# Mutating a minibinder against a Ni,Fe-hydrogenase maturation factor

The target, a Ni,Fe-hydrogenase maturation factor from Archaeoglobaceae: MVVVIGVGNLILGDDGFGIHVIEKMKEMDEFRGIKIVDAMTNSAFLLEAMDGEDKAIIVDAMDIGQEGVGVFRFNPNVEDFPSDVMLSMHDLHFKDVIAMARGVYRLPEEIVIVGVRPRRVELSMELSEECERHVDEVIEIVKRELGL

The starting binder, a 91-residue miniprotein: MEKRPDETDEEYVVRFVRSAKEGDDPKEKILDEIFGVLGSEENADLIENNEELRKLLVKVVKKIDEKGYNLTKDEMLEFQREFAEALKKEQ

The site lies mostly in target loops. The binder's second helix meets target N9, I11, N42 and H90, and its third meets L123. Its fifth runs from target D38, M40 and F45 across to L123, S124 and M125.

All structures and binding outcomes here are computed, with no experiment behind them. Each candidate is compared with the template, the best design so far.

## I34V and F83Y

Q: How would binding shift if the binder took on I34V and F83Y?

A: It is predicted to weaken. Binder V34 touches target M40 but lacks the backbone hydrogen bond I34 makes to N9. Y83, in the fifth helix, keeps target I11 and loses L123, perhaps because its hydroxyl suits these nonpolar neighbours poorly.

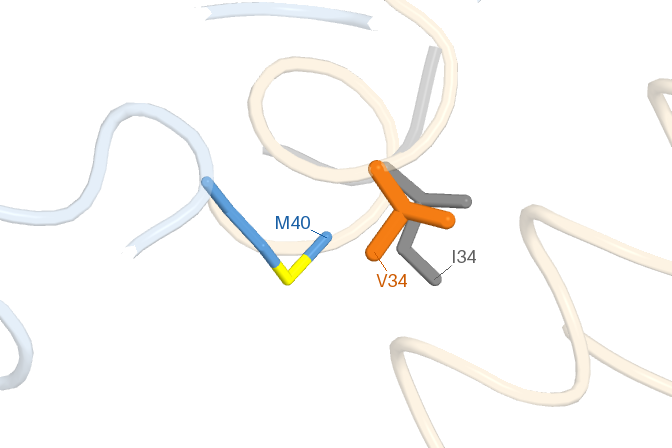
I34V beside target M40, with the old side chain gray, the new one orange and target residues blue. Each close-up shows one of several predicted models, with close polar atoms joined by dashes; the discussion ignores those that don't recur across predictions.

## F83Q and L87Q

Q: Any binding penalty from F83Q and L87Q?

A: Yes, a large predicted one, and the candidate has no reliable placement. In the template, binder F83 and L87 together cover target I11, L123 and S124. Polar glutamines probably make a poor cover for this largely hydrophobic patch.

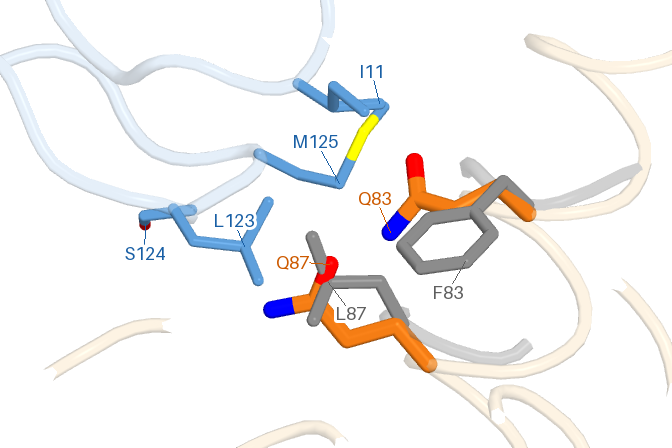
F83Q and L87Q, laid onto the template's pose, near target I11, L123, S124 and M125.

## K73T and L87F

Q: Would the K73T, L87F candidate be preferred over the template?

A: No, the template is expected to bind far better, and the candidate's position is uncertain. Binder K73 hydrogen-bonds to the backbone of target D38 and lies against F45, a reach threonine may lack. Phenylalanine also reshapes the side chain facing target L123 and S124.

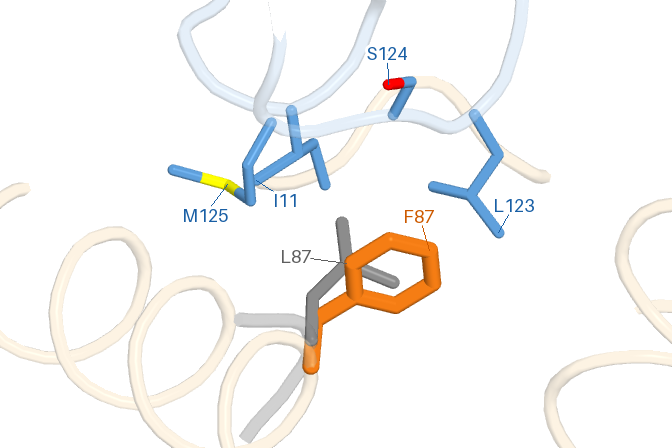
L87F near target I11, L123, S124 and M125.

## F35L, I47V and A84L

Q: Is binding preserved, improved or reduced following F35L, I47V and A84L?

A: Greatly reduced in the prediction, with no dependable arrangement. Binder F35 rests on target I11 and A84 on M125, while I47 has no steady target contact. Losing the ring at 35 or crowding position 84 could each be responsible.

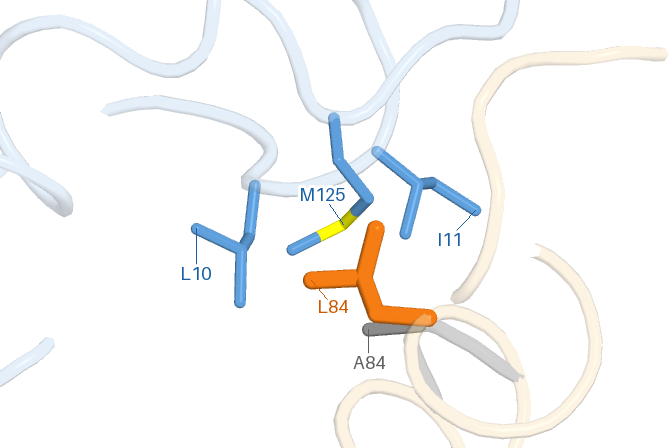
A84L, laid onto the template's pose, near target L10, I11 and M125.

## I34Q, L46W and M76I

Q: How would binding shift with I34Q, L46W and M76I?

A: It would likely weaken sharply, and the modelled complex is unreliable. Binder I34 bonds through its backbone to target N9, L46 touches L123, and M76 lies against M40 and F45. Added polarity, bulk and branching arrive together, so their effects cannot be separated.

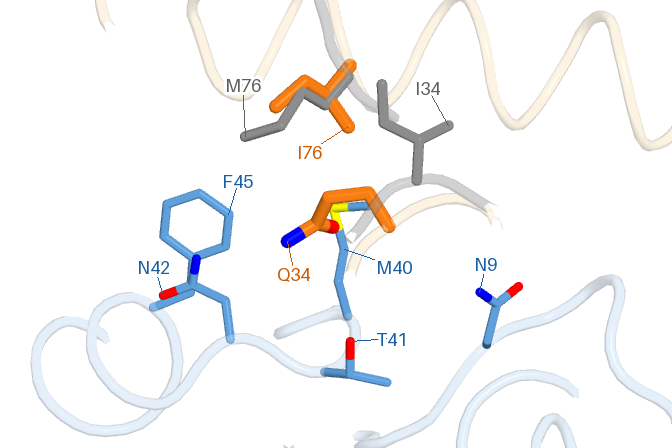
I34Q and M76I, laid onto the template's pose, near target N9, M40, T41, N42 and F45.

## D32L, E33V and A84W

Q: Any binding penalty from D32L, E33V and A84W?

A: Yes, a heavy computed penalty, with no settled placement. Binder D32 and E33 hydrogen-bond to target H90 and N42, respectively, which nonpolar side chains cannot do. Tryptophan may also be too large beside target M125.

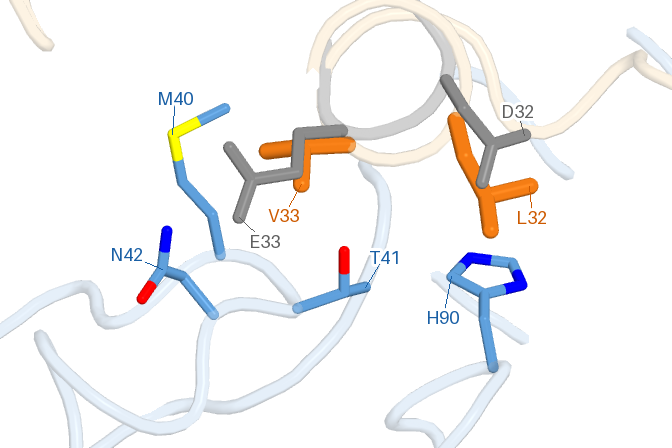
D32L and E33V near target M40, T41, N42 and H90.

## N43D, L77W and Q80Y

Q: Would the N43D, L77W, Q80Y candidate be preferred over the template?

A: No, the template is predicted to bind far better, and the candidate's fit is uncertain. Binder N43 touches target L123, an unpromising neighbour for a charge. L77 meets target D38 and M40, and Q80 hydrogen-bonds to N9; large rings may not fit there.

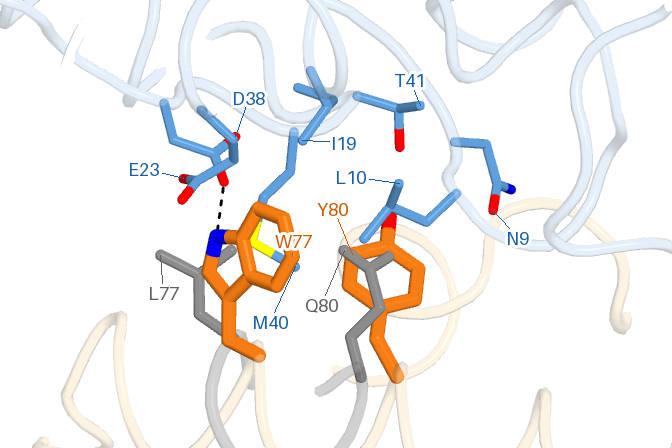
L77W and Q80Y near target N9, L10, I19, E23, D38, M40 and T41.

## L46F and Q91E

Q: Is binding preserved, improved or reduced following L46F and Q91E?

A: Improved, by prediction. Binder F46 keeps the contact with target L123, offering it a broader face. At the binder's tip, E91 retains the hydrogen bond to target S124, nestles against S124 and M125, and adds a bond to the M125 backbone. These gains apparently outweigh the like charge of nearby target E126. Both mutations enter the template.

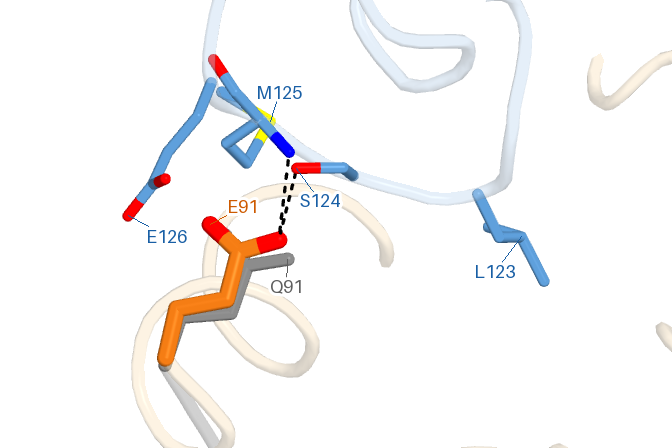
Q91E near target L123, S124, M125 and E126.

## N43P and F83Q

Q: How would binding shift with N43P and F83Q?

A: It would probably weaken greatly, and no trustworthy complex emerges. Binder N43 only grazes target L123 in this template, but proline could disturb the third helix. F83Q again removes the ring that covers target I11 and L123.

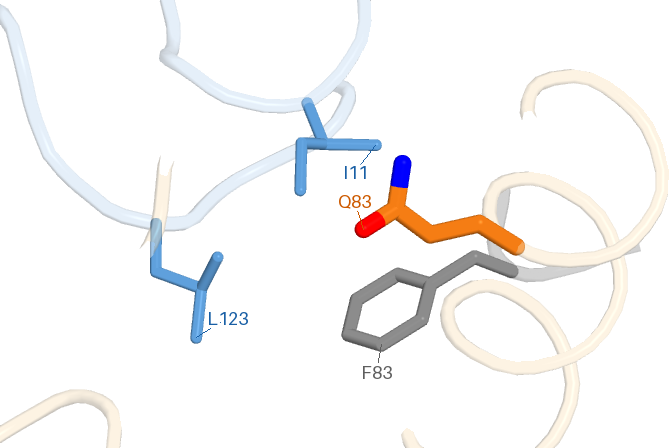
F83Q near target I11 and L123.

## E42K, K73H and M76K

Q: Any binding penalty from E42K, K73H and M76K?

A: None; the prediction is a bonus. Binder E42 has no steady partner, whereas K42 forms a salt bridge with target E122. H73 keeps the bond to target D38's backbone and the F45 contact, adding A39 and M40. K76 holds target M40 but releases F45.

Elsewhere, binder I34 gains target M40 and L77 gains D38, while F35 loses a backbone bond to N9 and F83 loses L123. The charge pairing and the ring's wider contact are plausible contributors, though neither is isolated. All three mutations join the template.

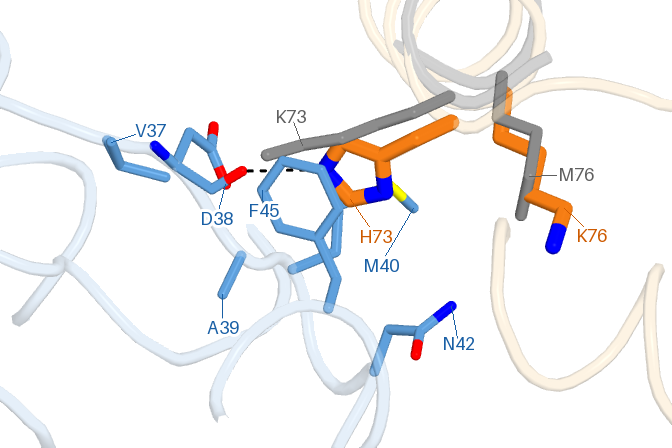
K73H and M76K near target V37, D38, A39, M40, N42 and F45.

## D32R, A84G and L87F

Q: Would the D32R, A84G, L87F candidate be preferred over the template?

A: No, the template is expected to bind better. Binder R32 swaps a faint touch of target H90 for one of N9. G84 only brushes target I11 and M125, and F87 keeps L123 and S124 but loses I11 and M125. Binder I34, F46 and K88 also lose contacts, suggesting a looser fit overall.

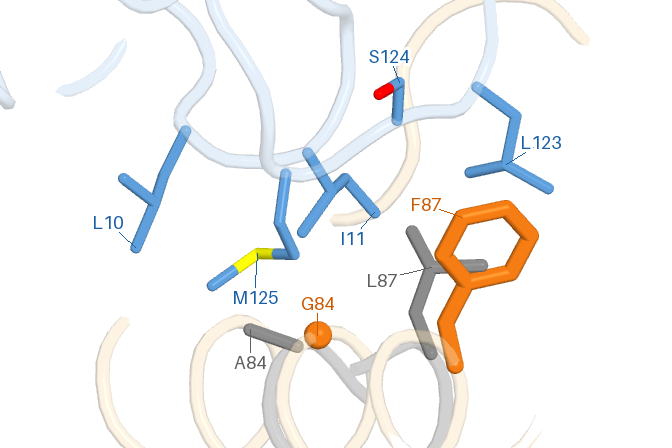
A84G and L87F near target L10, I11, L123, S124 and M125.

## F46Y, H73E and E91F

Q: Is binding preserved, improved or reduced following F46Y, H73E and E91F?

A: Strongly reduced in the model, with no credible placement. Binder Y46 would bring a hydroxyl toward target L123, and E73 a negative charge toward D38. The F91 side chain cannot hydrogen-bond to the S124–M125 loop. Any of these could contribute.

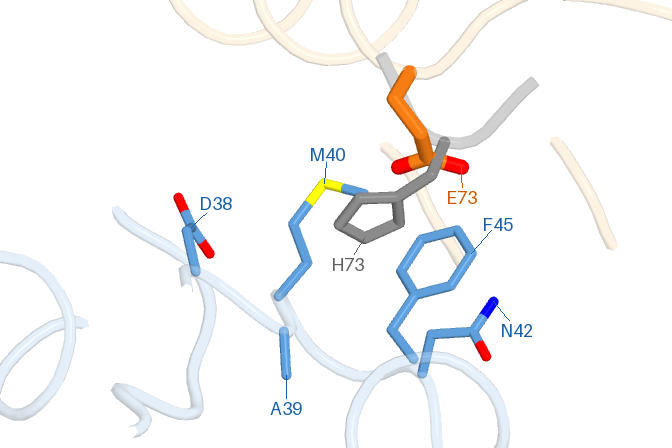
H73E near target D38, A39, M40, N42 and F45.

## F35Y, G36K and A84I

Q: How would binding shift with F35Y, G36K and A84I?

A: It would likely fall steeply, and the candidate's position is unresolved. Binder F35 meets target I11, the loop residue G36 skims N9 and L12, and A84 meets M125. Each mutation adds volume where space may be limited.

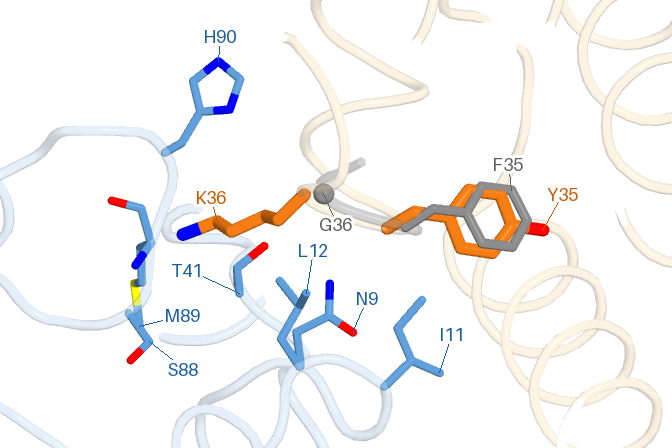
F35Y and G36K near target N9, I11, L12, T41, S88, M89 and H90.

## F16I, E28L and V60T

Q: Any binding penalty from F16I, E28L and V60T?

A: None; a gain is predicted. These positions, in the binder's first, second and fourth helices, have no steady target contact before or after, so direct contacts cannot explain it. Elsewhere, binder F35 regains its backbone bond to target N9, Q80 reaches M40, and R81 forms a salt bridge with E23. The helices may have settled differently. All three mutations pass into the template.

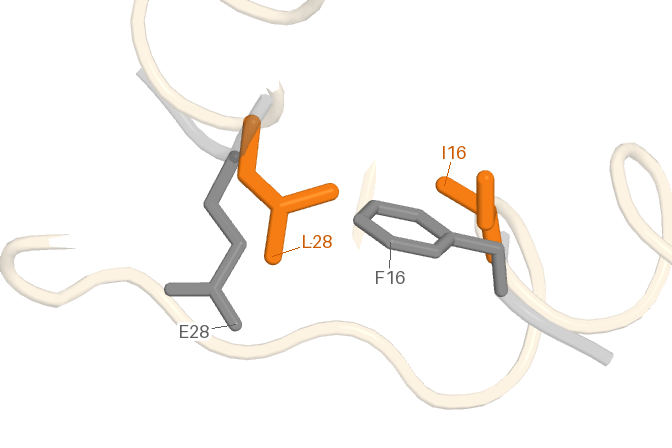
F16I and E28L, with no target residue close enough to draw.

## G36A and E91Q

Q: Would the G36A, E91Q candidate be preferred over the template?

A: No, the template is predicted to bind better. Binder A36 makes firmer contact with target L12, and Q91 keeps E91's bonds without the like charge near E126. However, binder F35 loses its bond to target N9, and Q80 loses M40. The added methyl may displace the neighbouring backbone, though this pair cannot establish that.

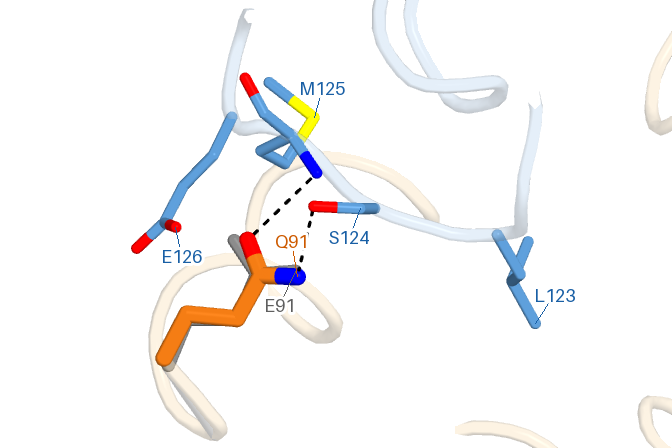
E91Q near target L123, S124, M125 and E126.

## N43H, A86I and L87I

Q: Is binding preserved, improved or reduced following N43H, A86I and L87I?

A: Reduced, as computed. Binder H43 still touches target L123, and position 86 remains out of steady contact. I87 keeps target I11, S124 and M125 but loses L123, while binder I34 loses M40. Isoleucine's earlier branch may fit this patch less well than leucine's.

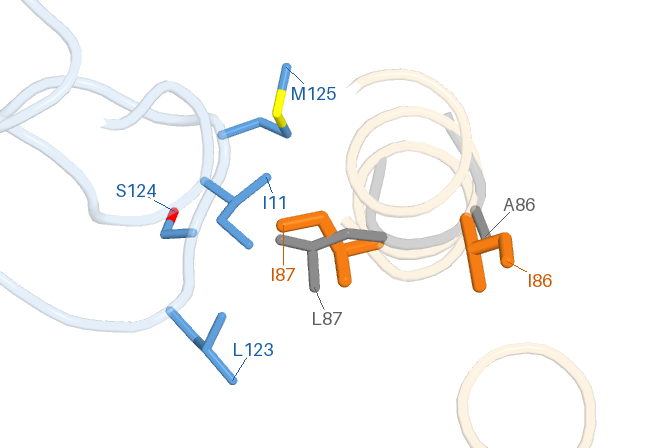
A86I and L87I near target I11, L123, S124 and M125.

## G36V, F46Y and K76D

Q: How would binding shift with G36V, F46Y and K76D?

A: It would probably weaken a great deal. Binder V36 presses on target N9 and L12, Y46 keeps L123, and D76 touches F45 as well as M40. Binder N43 loses L123. These contacts hardly explain the drop, although a carboxylate against nonpolar residues may be costly.

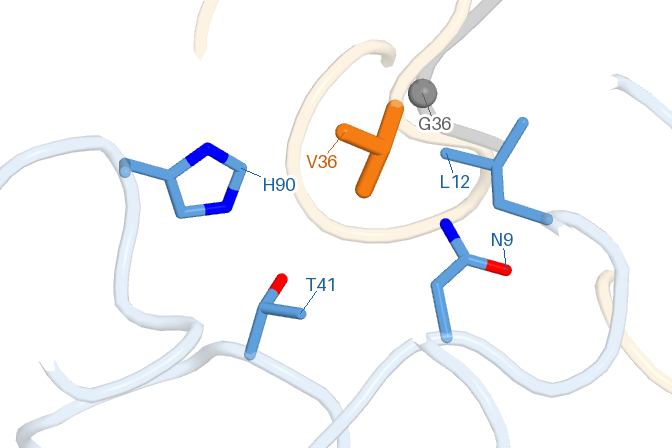
G36V near target N9, L12, T41 and H90.

## F35M, L87M and E91Y

Q: Any binding penalty from F35M, L87M and E91Y?

A: Yes, a large one is predicted. Binder M87 keeps leucine's partners, and M35 keeps target I11 but loses the backbone bond to N9. Y91 forfeits the hydrogen bonds to target S124 and M125, merely skimming that loop. Binder I34 also loses M40, and F83 loses I11. The missing bonds are a likely part of the cost.

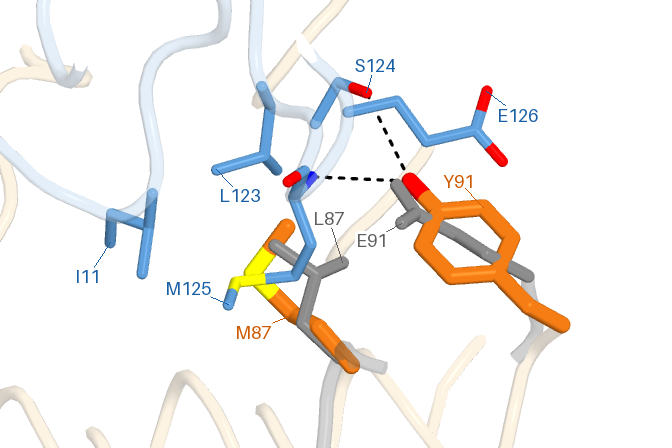
L87M and E91Y near target I11, L123, S124, M125 and E126.

## The final design

The best design carries F16I, E28L, E42K, L46F, V60T, K73H, M76K and Q91E. Its interface is modelled with confidence, and it is predicted to bind far better than the start.

Its sequence: MEKRPDETDEEYVVRIVRSAKEGDDPKLKILDEIFGVLGSEKNADFIENNEELRKLLVKTVKKIDEKGYNLTHDEKLEFQREFAEALKKEE

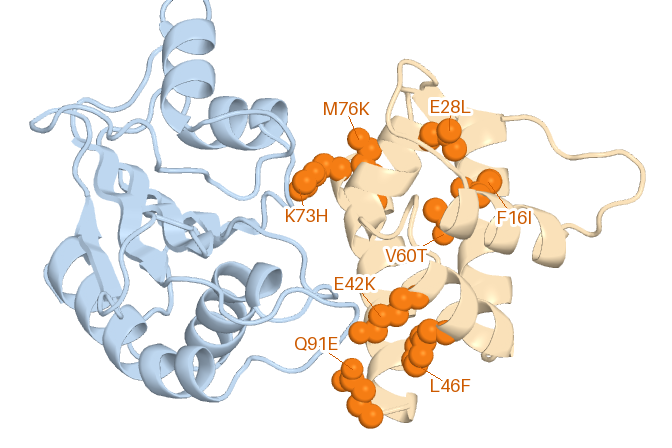
The final complex, with the target pale blue, the binder pale orange and the mutated side chains as orange spheres.

## What this target wants

Every candidate combines mutations, so these preferences are inferences. The predictions favor hydrophobic cover for target I11, L123 and M125: phenylalanine at binder 35, 46 and 83, leucine at 87, and a small alanine at 84. Around target D38, M40 and F45, they favor histidine at binder 73, with I34, L77 and a long side chain such as lysine at 76.

Polar contacts complete the predicted interface. Binder E33 bonds to target N42, while Q80 and the F35 backbone bond to N9. Binder K42 pairs with target E122, and R81 with E23 and D38. Position 91 appears to need a hydrogen-bonding side chain, such as glutamate, for the S124–M125 loop.

The predictions disfavor candidates that enlarge binder G36 or A84, put polar groups at 83, replace L87, place acids at 73 or 76, or put an aromatic ring at 91.